Client: The target is the ATP synthase F1 complex delta/epsilon subunit N-terminal domain-containing protein from Flaviflexus.

Target sequence: MKVAIVARSGEEWRGETDSVIVPAFDGELGILDDREPLLAVLRPGTVRVGSGAEEKTFDIPQGFVVVDSNVVTIVVDDSGDAYLNLEEFDD

Starting binder: MNKKDYLEAFDLLMELGDIALQHPNISQKEAARMMAKFLKAFDEGEEEFMKMLDKIKKEIAAKN

Backbone model:
Amino acid sequence: MKVAIVARSGEEWRGETDSVIVPAFDGELGILDDREPLLAVLRPGTVRVGSGAEEKTFDIPQGFVVVDSNVVTIVVDDSGDAYLNLEEFDD
Amino acid sequence: MNKKDYLEAFDLLMELGDIALQHPNISQKEAARMMAKFLKAFDEGEEEFMKMLDKIKKEIAAKN
């Protein structure tokens, strides 16, 4: 599945993976291939992309996740916080 | 997409997400599919994305 993590300051990360774990309101939510369409609120926590030694982590303050057709987009609401690793925009 | 257009598009995306998450008459699956279409257009970063968002934002508001 394709994954993108986007924030107001810019795109944080984009890639392909077999799994994503997000900090949903009701706990950690695992997203795997062939998932039904999903829109869910995310609480402050850690987004985990991939597994094992190749796992990448992204701390987020808040946001939501959209899943459809094996495309996962994590929209980060970082308007009040700046602790994401923001490498791509020249501001 | 330049930075100014990106910020405007992102702010609209957040507003649409909030409406979709709180809308009592839209199923979660329908909301997810609508948001997925916006995100695909957002990722492309074109003026057409801004026009599409404005149109659908009005349609969601009309259903309230």

Consultant: Every structure and outcome here comes from a computational prediction, not a measurement.

Client: Round 1 makes the binder substitutions L13->I and A32->G. What happens?

Consultant: Binder L13 rests on target V75, and binder A32 on target P37, L38 and L39. The pair ranks higher and becomes the running best. I13 keeps its contact, G32 only grazes the target, and binder Q28 gains a backbone-to-backbone hydrogen bond with target L39. Losing a methyl may let the second helix settle closer, though neither substitution is tested alone.

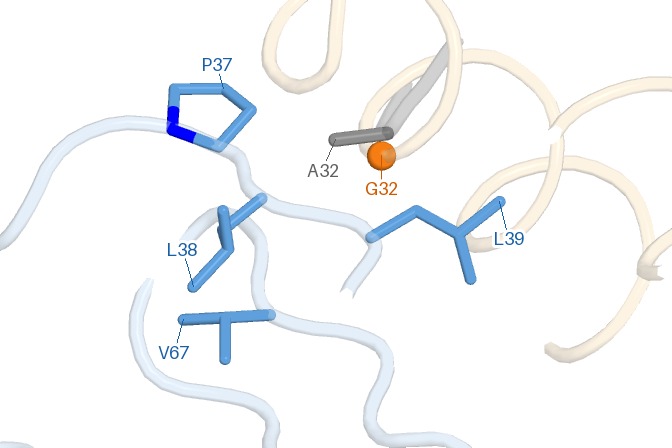
A32->G near target P37, L38 and L39, with the old side chain gray, the new one orange and target residues blue. Dashes in these pictures mark polar contacts in a single prediction; the discussion ignores those that don't recur across predictions.

Client: What about A36->N with L39->M?

Consultant: Binder A36 touches target D68, and binder L39 touches target V66 and T73. This is predicted to be harmful. N36 still meets D68, but M39 loses V66, which may leave that hydrophobic patch less well covered.

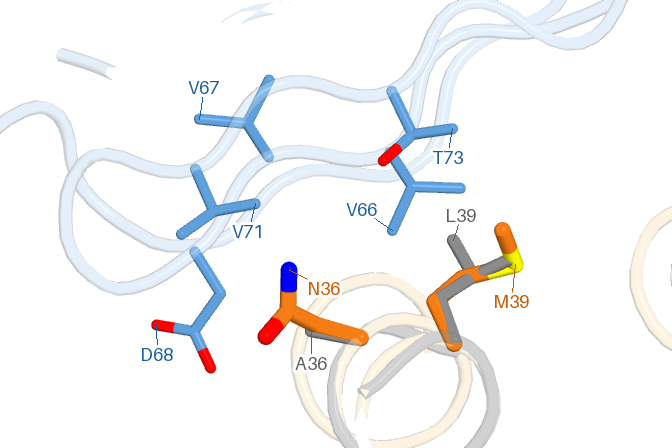
A36->N and L39->M beside target V66, D68 and T73.

Client: And L21->Y with Q28->L?

Consultant: L21 lies against target L39, A40, V41 and F64, while Q28 touches target L38 beside its backbone bond. The variant ranks lower than the running best. The bond survives, but L28 loses target L38, and Y21 loses A40 and F64. A flat ring may fit here less well than branched leucine.

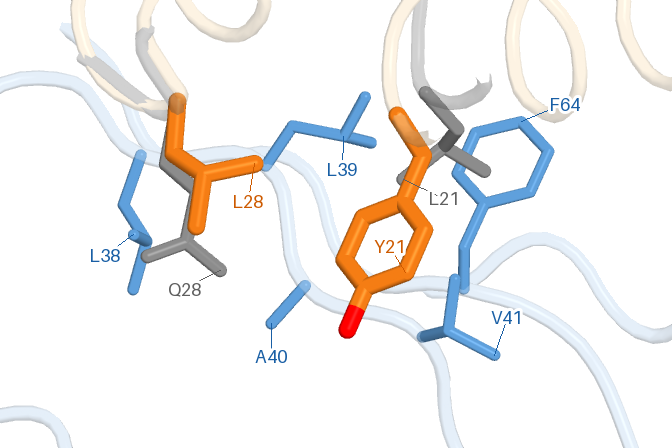
L21->Y and Q28->L with target L38, L39, A40, V41 and F64.

Client: Round 4 tries K29->V and R33->Q.

Consultant: Both original residues touch target P37, and K29 forms a salt bridge with target E36. The pair is predicted to be tolerated, ranking about level, and is not kept. V29 and Q33 preserve the packing, so that bridge seems dispensable, although a new one between binder D43 and target R14 may compensate.

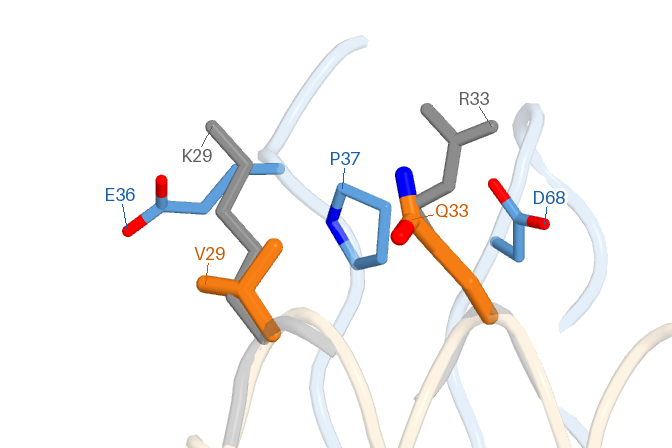
K29->V and R33->Q near target E36 and P37.

Client: How do K29->F, G32->Y and M35->L fare?

Consultant: K29 pairs with target E36, G32 skims the surface around target P37, and M35 sits on target L39, F64 and V66. This ranks far worse. Y32 makes hydrogen bonds to target V67 and D68, but F29 and L35 make little contact, and binder Q28 loses its backbone bond. The tyrosine may prop the helix away, costing more than its bonds repay.

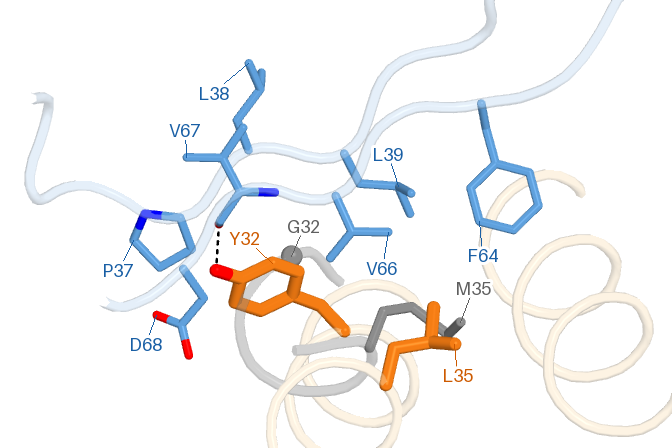
G32->Y and M35->L among target P37, L39, F64, V66 and D68.

Client: What about K3->N, F10->E and R33->E?

Consultant: K3 has no lasting contact, F10 nestles against target V6, A7, R8 and V75, and R33 touches target P37. The variant is far less likely to bind, by the model. It cannot be placed reliably, so its contacts are unknown. Putting a charge into F10's largely hydrophobic site is one plausible cause.

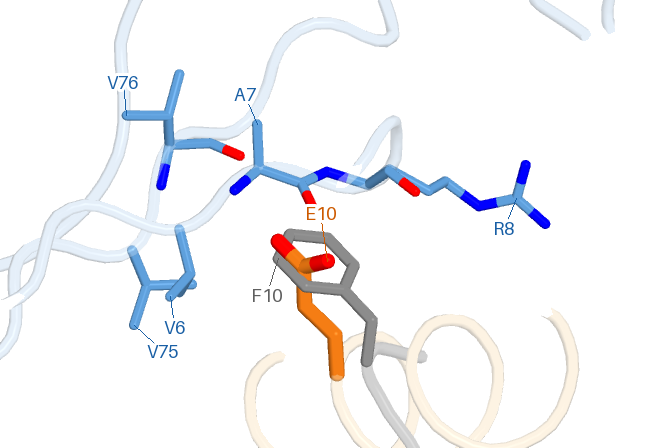
F10->E, overlaid on the earlier design's pose, near target V6, A7, R8 and V75.

Client: Round 7 combines I13->M and M35->W.

Consultant: I13 touches target V75, and M35 covers target L39, F64 and V66. This is predicted to be very damaging, with no dependable binding arrangement. Tryptophan may be too bulky for a space that flexible methionine fits, though M13 could contribute.

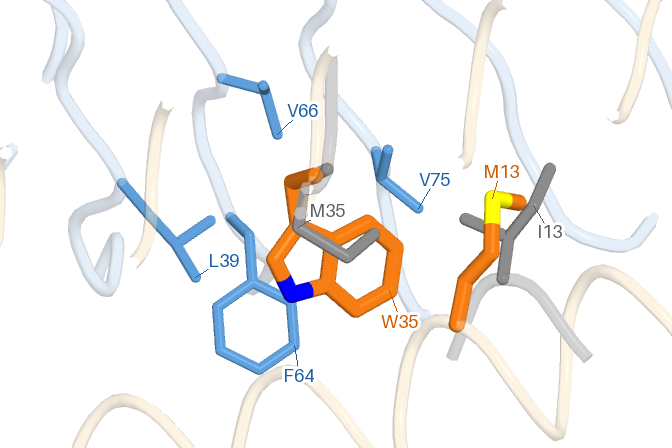
M35->W and I13->M with target L39, F64, V66 and V75.

Client: And I13->L, Q22->N and A31->G?

Consultant: I13 rests on target V75, A31 on target L39, and Q22 has no consistent partner. The trio is predicted to be advantageous and is carried forward. The restored L13 reaches target F64 as well as V75, G31 only brushes target L39, and N22 stays unengaged. Leucine's wider reach or a closer approach at glycine might explain the gain.

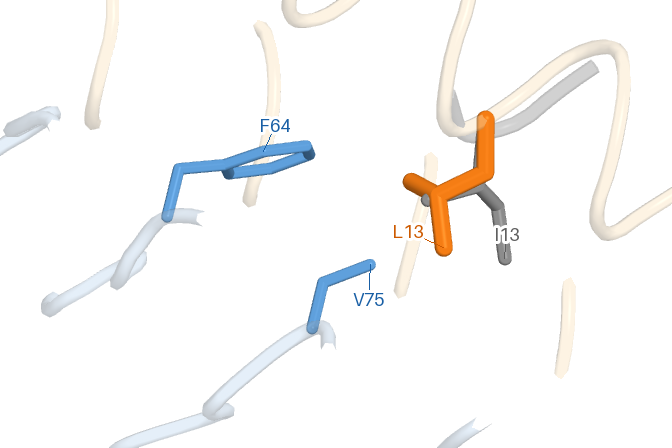
I13->L beside target F64 and V75.

Client: What comes of F10->M, Q28->F and A36->L?

Consultant: F10 occupies the site by target V6 and V75, Q28 meets target L38 and L39, and A36 faces target D68. The result ranks far lower, and its position on the target is uncertain. Losing the ring at 10 or adding bulk at 28 or 36 could each be responsible.

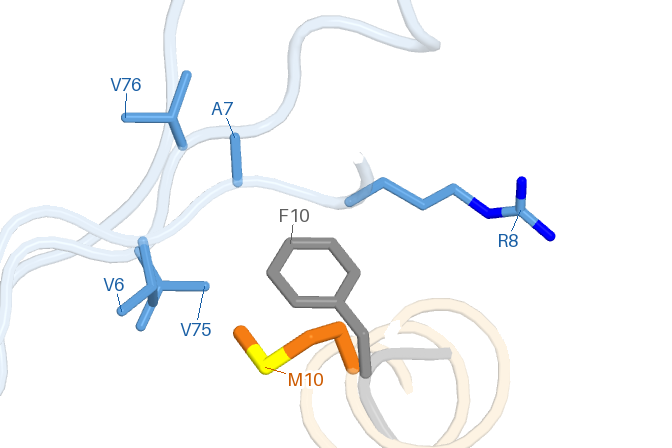
F10->M, superimposed on the earlier design's pose, near target V6, A7, R8 and V75.

Client: Round 10 pairs Q28->V with G32->L.

Consultant: Q28 bonds to the backbone of target L39, and G32 lies lightly over target P37 to L39. The pair is predicted to be very harmful. L32 presses on that stretch, but the backbone bond disappears and binder L21 loses target A40 and F64. Bulk at 32 again seems to push its neighbours off the target.

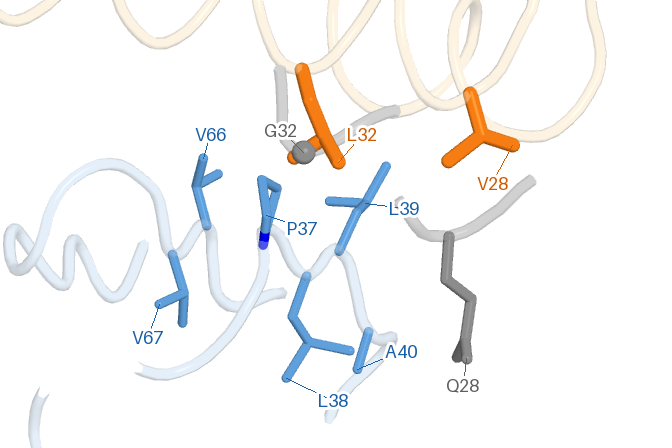
G32->L and Q28->V along target P37, L38, L39 and A40.

Client: What about F10->M with M35->Y?

Consultant: F10 covers target V6 to R8 and V75, and M35 covers target L39, F64 and V66. This ranks far worse and yields no trustworthy placement. Both replacements are fairly hydrophobic, so shape probably matters at one or both sites.

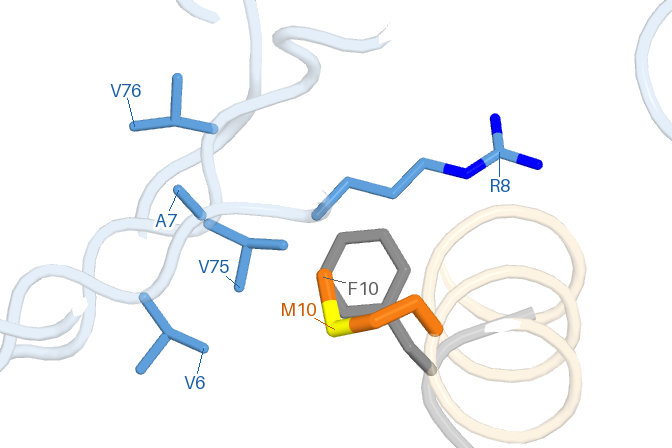
F10->M beside target V6, A7, R8 and V75.

Client: And D11->E with L39->P?

Consultant: D11 forms a salt bridge with target R8, and binder L39 leans on target V66 and T73. The variant is less likely to bind, by the model. E11 keeps the bridge, whereas P39 scarcely reaches T73. Proline is the likelier cause, since it gives up packing and tends to disrupt helices.

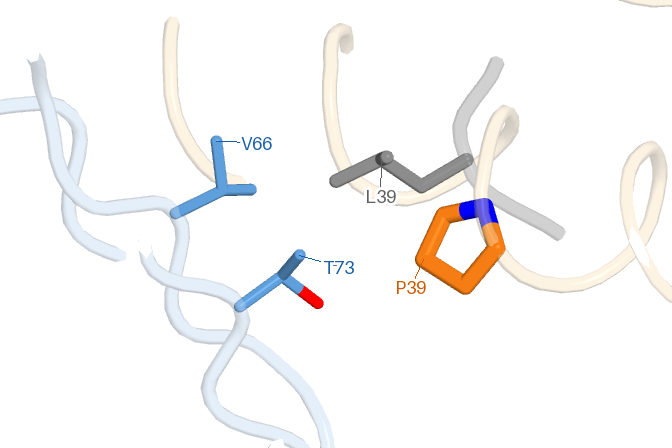
L39->P near target V66 and T73.

Client: Round 13 brings Y6->N, D11->W and A20->G.

Consultant: Y6 bonds to the backbone of target A7 and touches target R8 and G10. D11 pairs with that R8, and A20 grazes target L39. The set is predicted to be severely damaging, leaving no reliable complex. It may undo the polar hold around the target's R8 loop, and glycine could also loosen the first helix.

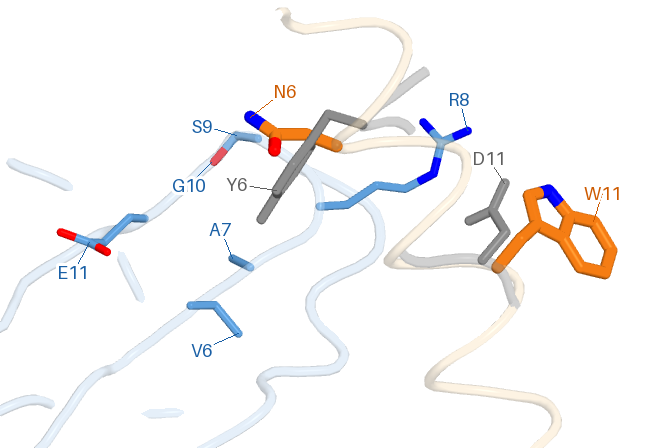
Y6->N and D11->W, overlaid on the earlier design's pose, near target A7, R8 and G10.

Client: How about Y6->R and F38->L?

Consultant: Y6 meets target A7, R8 and G10, while binder F38 has no regular target contact. This ranks far higher and becomes the running best. R6 hydrogen-bonds to the backbone of target A7 and R8 and forms a salt bridge with target E12. Elsewhere, binder D43 pairs with target R14, and binder L39 gains target V75 as binder L13 loses its contacts. Arginine's long, positive side chain probably suits the backbone carbonyls and nearby acid, though binder L38, still out of contact, might help indirectly.

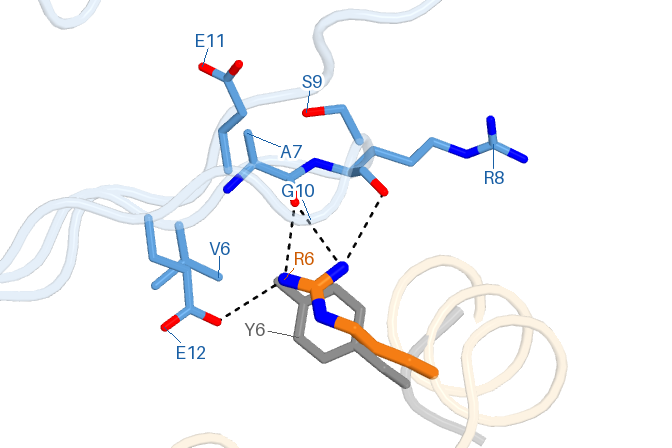
Y6->R with target A7, R8, G10 and E12.

Client: What do R6->Y and L21->Y do?

Consultant: R6 engages target A7, R8, G10 and E12, and L21 spans target L39 to V41 and F64. The pair ranks lower. Y6 lacks the E12 bridge and the bond to R8, and Y21 misses F64. That fits a preference for arginine at 6, but either loss could matter.

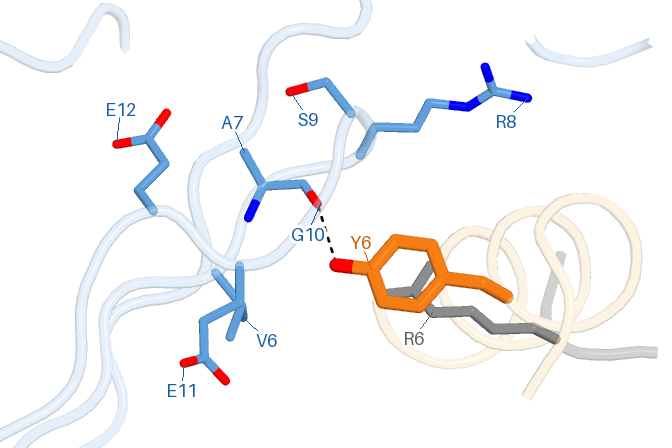
R6->Y with target A7, R8, G10 and E12.

Client: Round 16 has N2->S, L7->N and L21->Y.

Consultant: N2 makes no stable contact, L7 lies along target R8, and L21 covers the patch including target F64. This is predicted to be damaging. N7 gains hydrogen bonds to R8, but Y21 again misses F64 and binder F10 loses target V6. Every variant carrying Y21 ranks worse, which implicates it without isolating it.

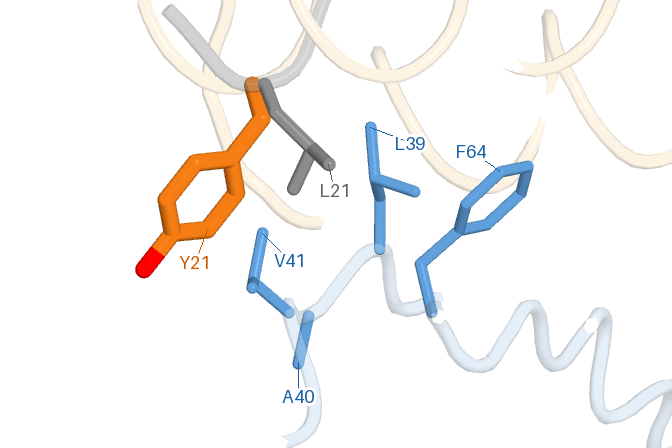
L21->Y against target L39, A40, V41 and F64.

Client: And R6->V with G32->S?

Consultant: R6 holds target A7, R8 and E12, while G32 skims target P37 to L39 and V66 to D68. This is much less likely to bind, by the model. V6 makes no sustained contact. S32 bonds to the backbone of target L38 and V67, yet binder Q28 loses its backbone bond. Even serine may be too large here, although losing arginine could explain much of the drop.

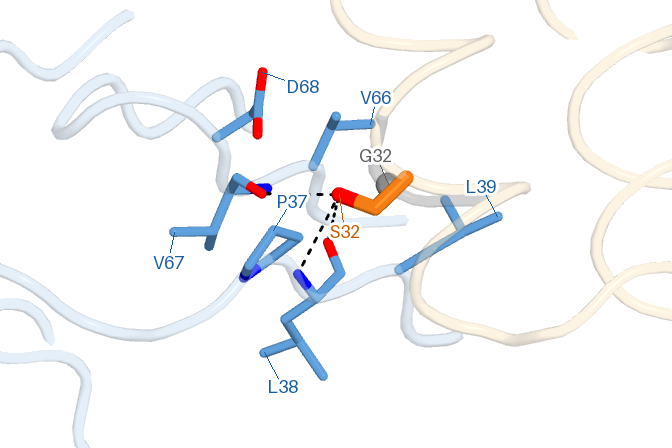
G32->S among target P37, L38, L39 and V67.

Client: What about F10->R, G31->Q and L39->V?

Consultant: F10 sits on target V6 to R8 and V75, G31 brushes target L39, and binder L39 touches target V66, T73 and V75. The trio ranks far worse. Q31 rests on target L39, but neither R10 nor V39 reaches V75. R10 pairs with target E12, while binder R6 loses its bond to A7 and ends up near the positive target R14. The binder's arginines may be competing for one site.

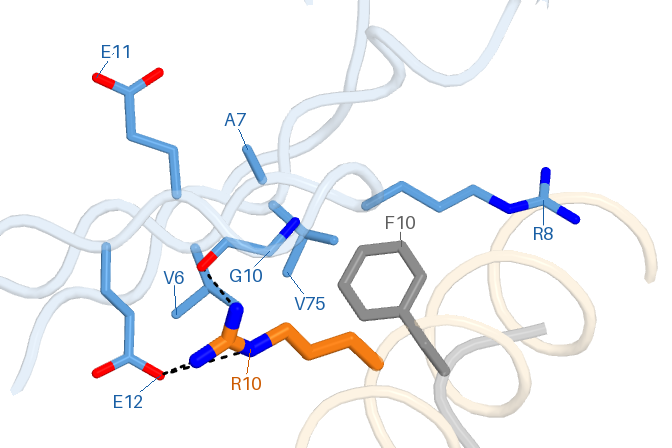
F10->R near target V6, G10, E12 and V75.

Client: Round 19 tries L7->A, Q28->R and D43->L.

Consultant: L7 touches target R8, Q28 meets target L38 and L39, and D43 pairs with target R14. This is predicted to be harmful. R28 preserves glutamine's contacts, but binder A7 hardly reaches R8 and L43 cannot form a salt bridge, so those two are the likelier causes.

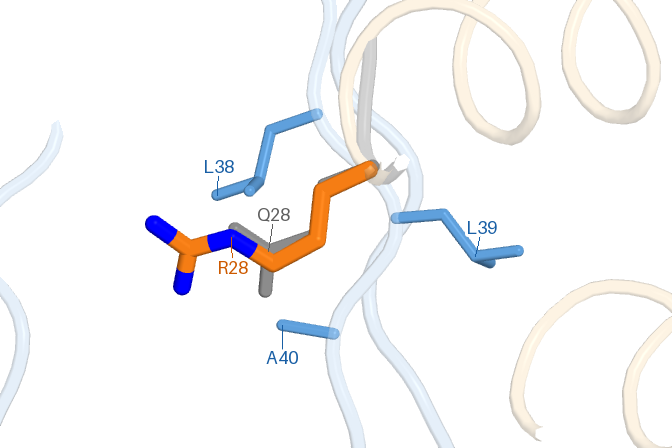
Q28->R beside target L38, L39 and A40.

Client: Which design ranks best overall?

Consultant: The one from round 14, which ranks far above the start and has a confidently predicted interface. It carries Y6->R, Q22->N, A31->G, A32->G and F38->L.

Its sequence: MNKKDRLEAFDLLMELGDIALNHPNISQKEGGRMMAKLLKAFDEGEEEFMKMLDKIKKEIAAKN

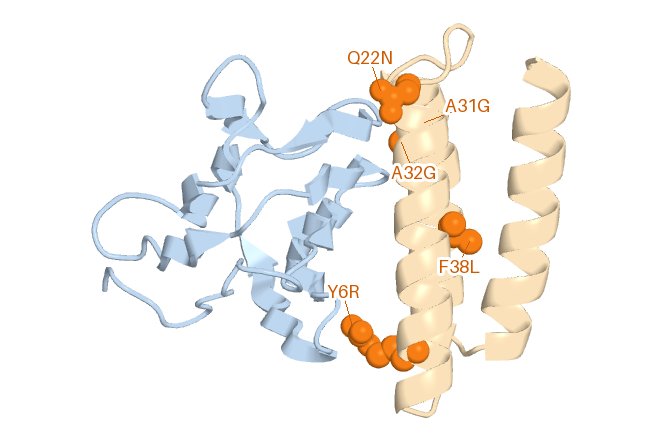
The whole final complex, with the target pale blue, the binder pale orange and side chains that differ from the start as orange spheres.

Client: So what does this target want from a binder?

Consultant: The predictions favor a close-fitting hydrophobic centre with complementary charges around it, though the substitutions come in groups, so individual preferences are inferences. In the centre, keep binder F10 against target V6 and V75, binder L21 and M35 over target L39 and F64, and binder L39 on target V66 and T73. Around it, they favor arginine at binder 6 for target E12 and the nearby backbone, and acids at binder 11 and 43 for target R8 and R14. Glycine at binder 32 appears to leave room for the backbone bond between binder 28 and target L39, while binder 29 and 33 tolerate some change.

Avoid bulk at binder 32, large rings at 21 or 35, replacing the phenylalanine at 10, and proline at 39. In these predictions, extra hydrogen bonds do not rescue a variant that disturbs the close fit around them.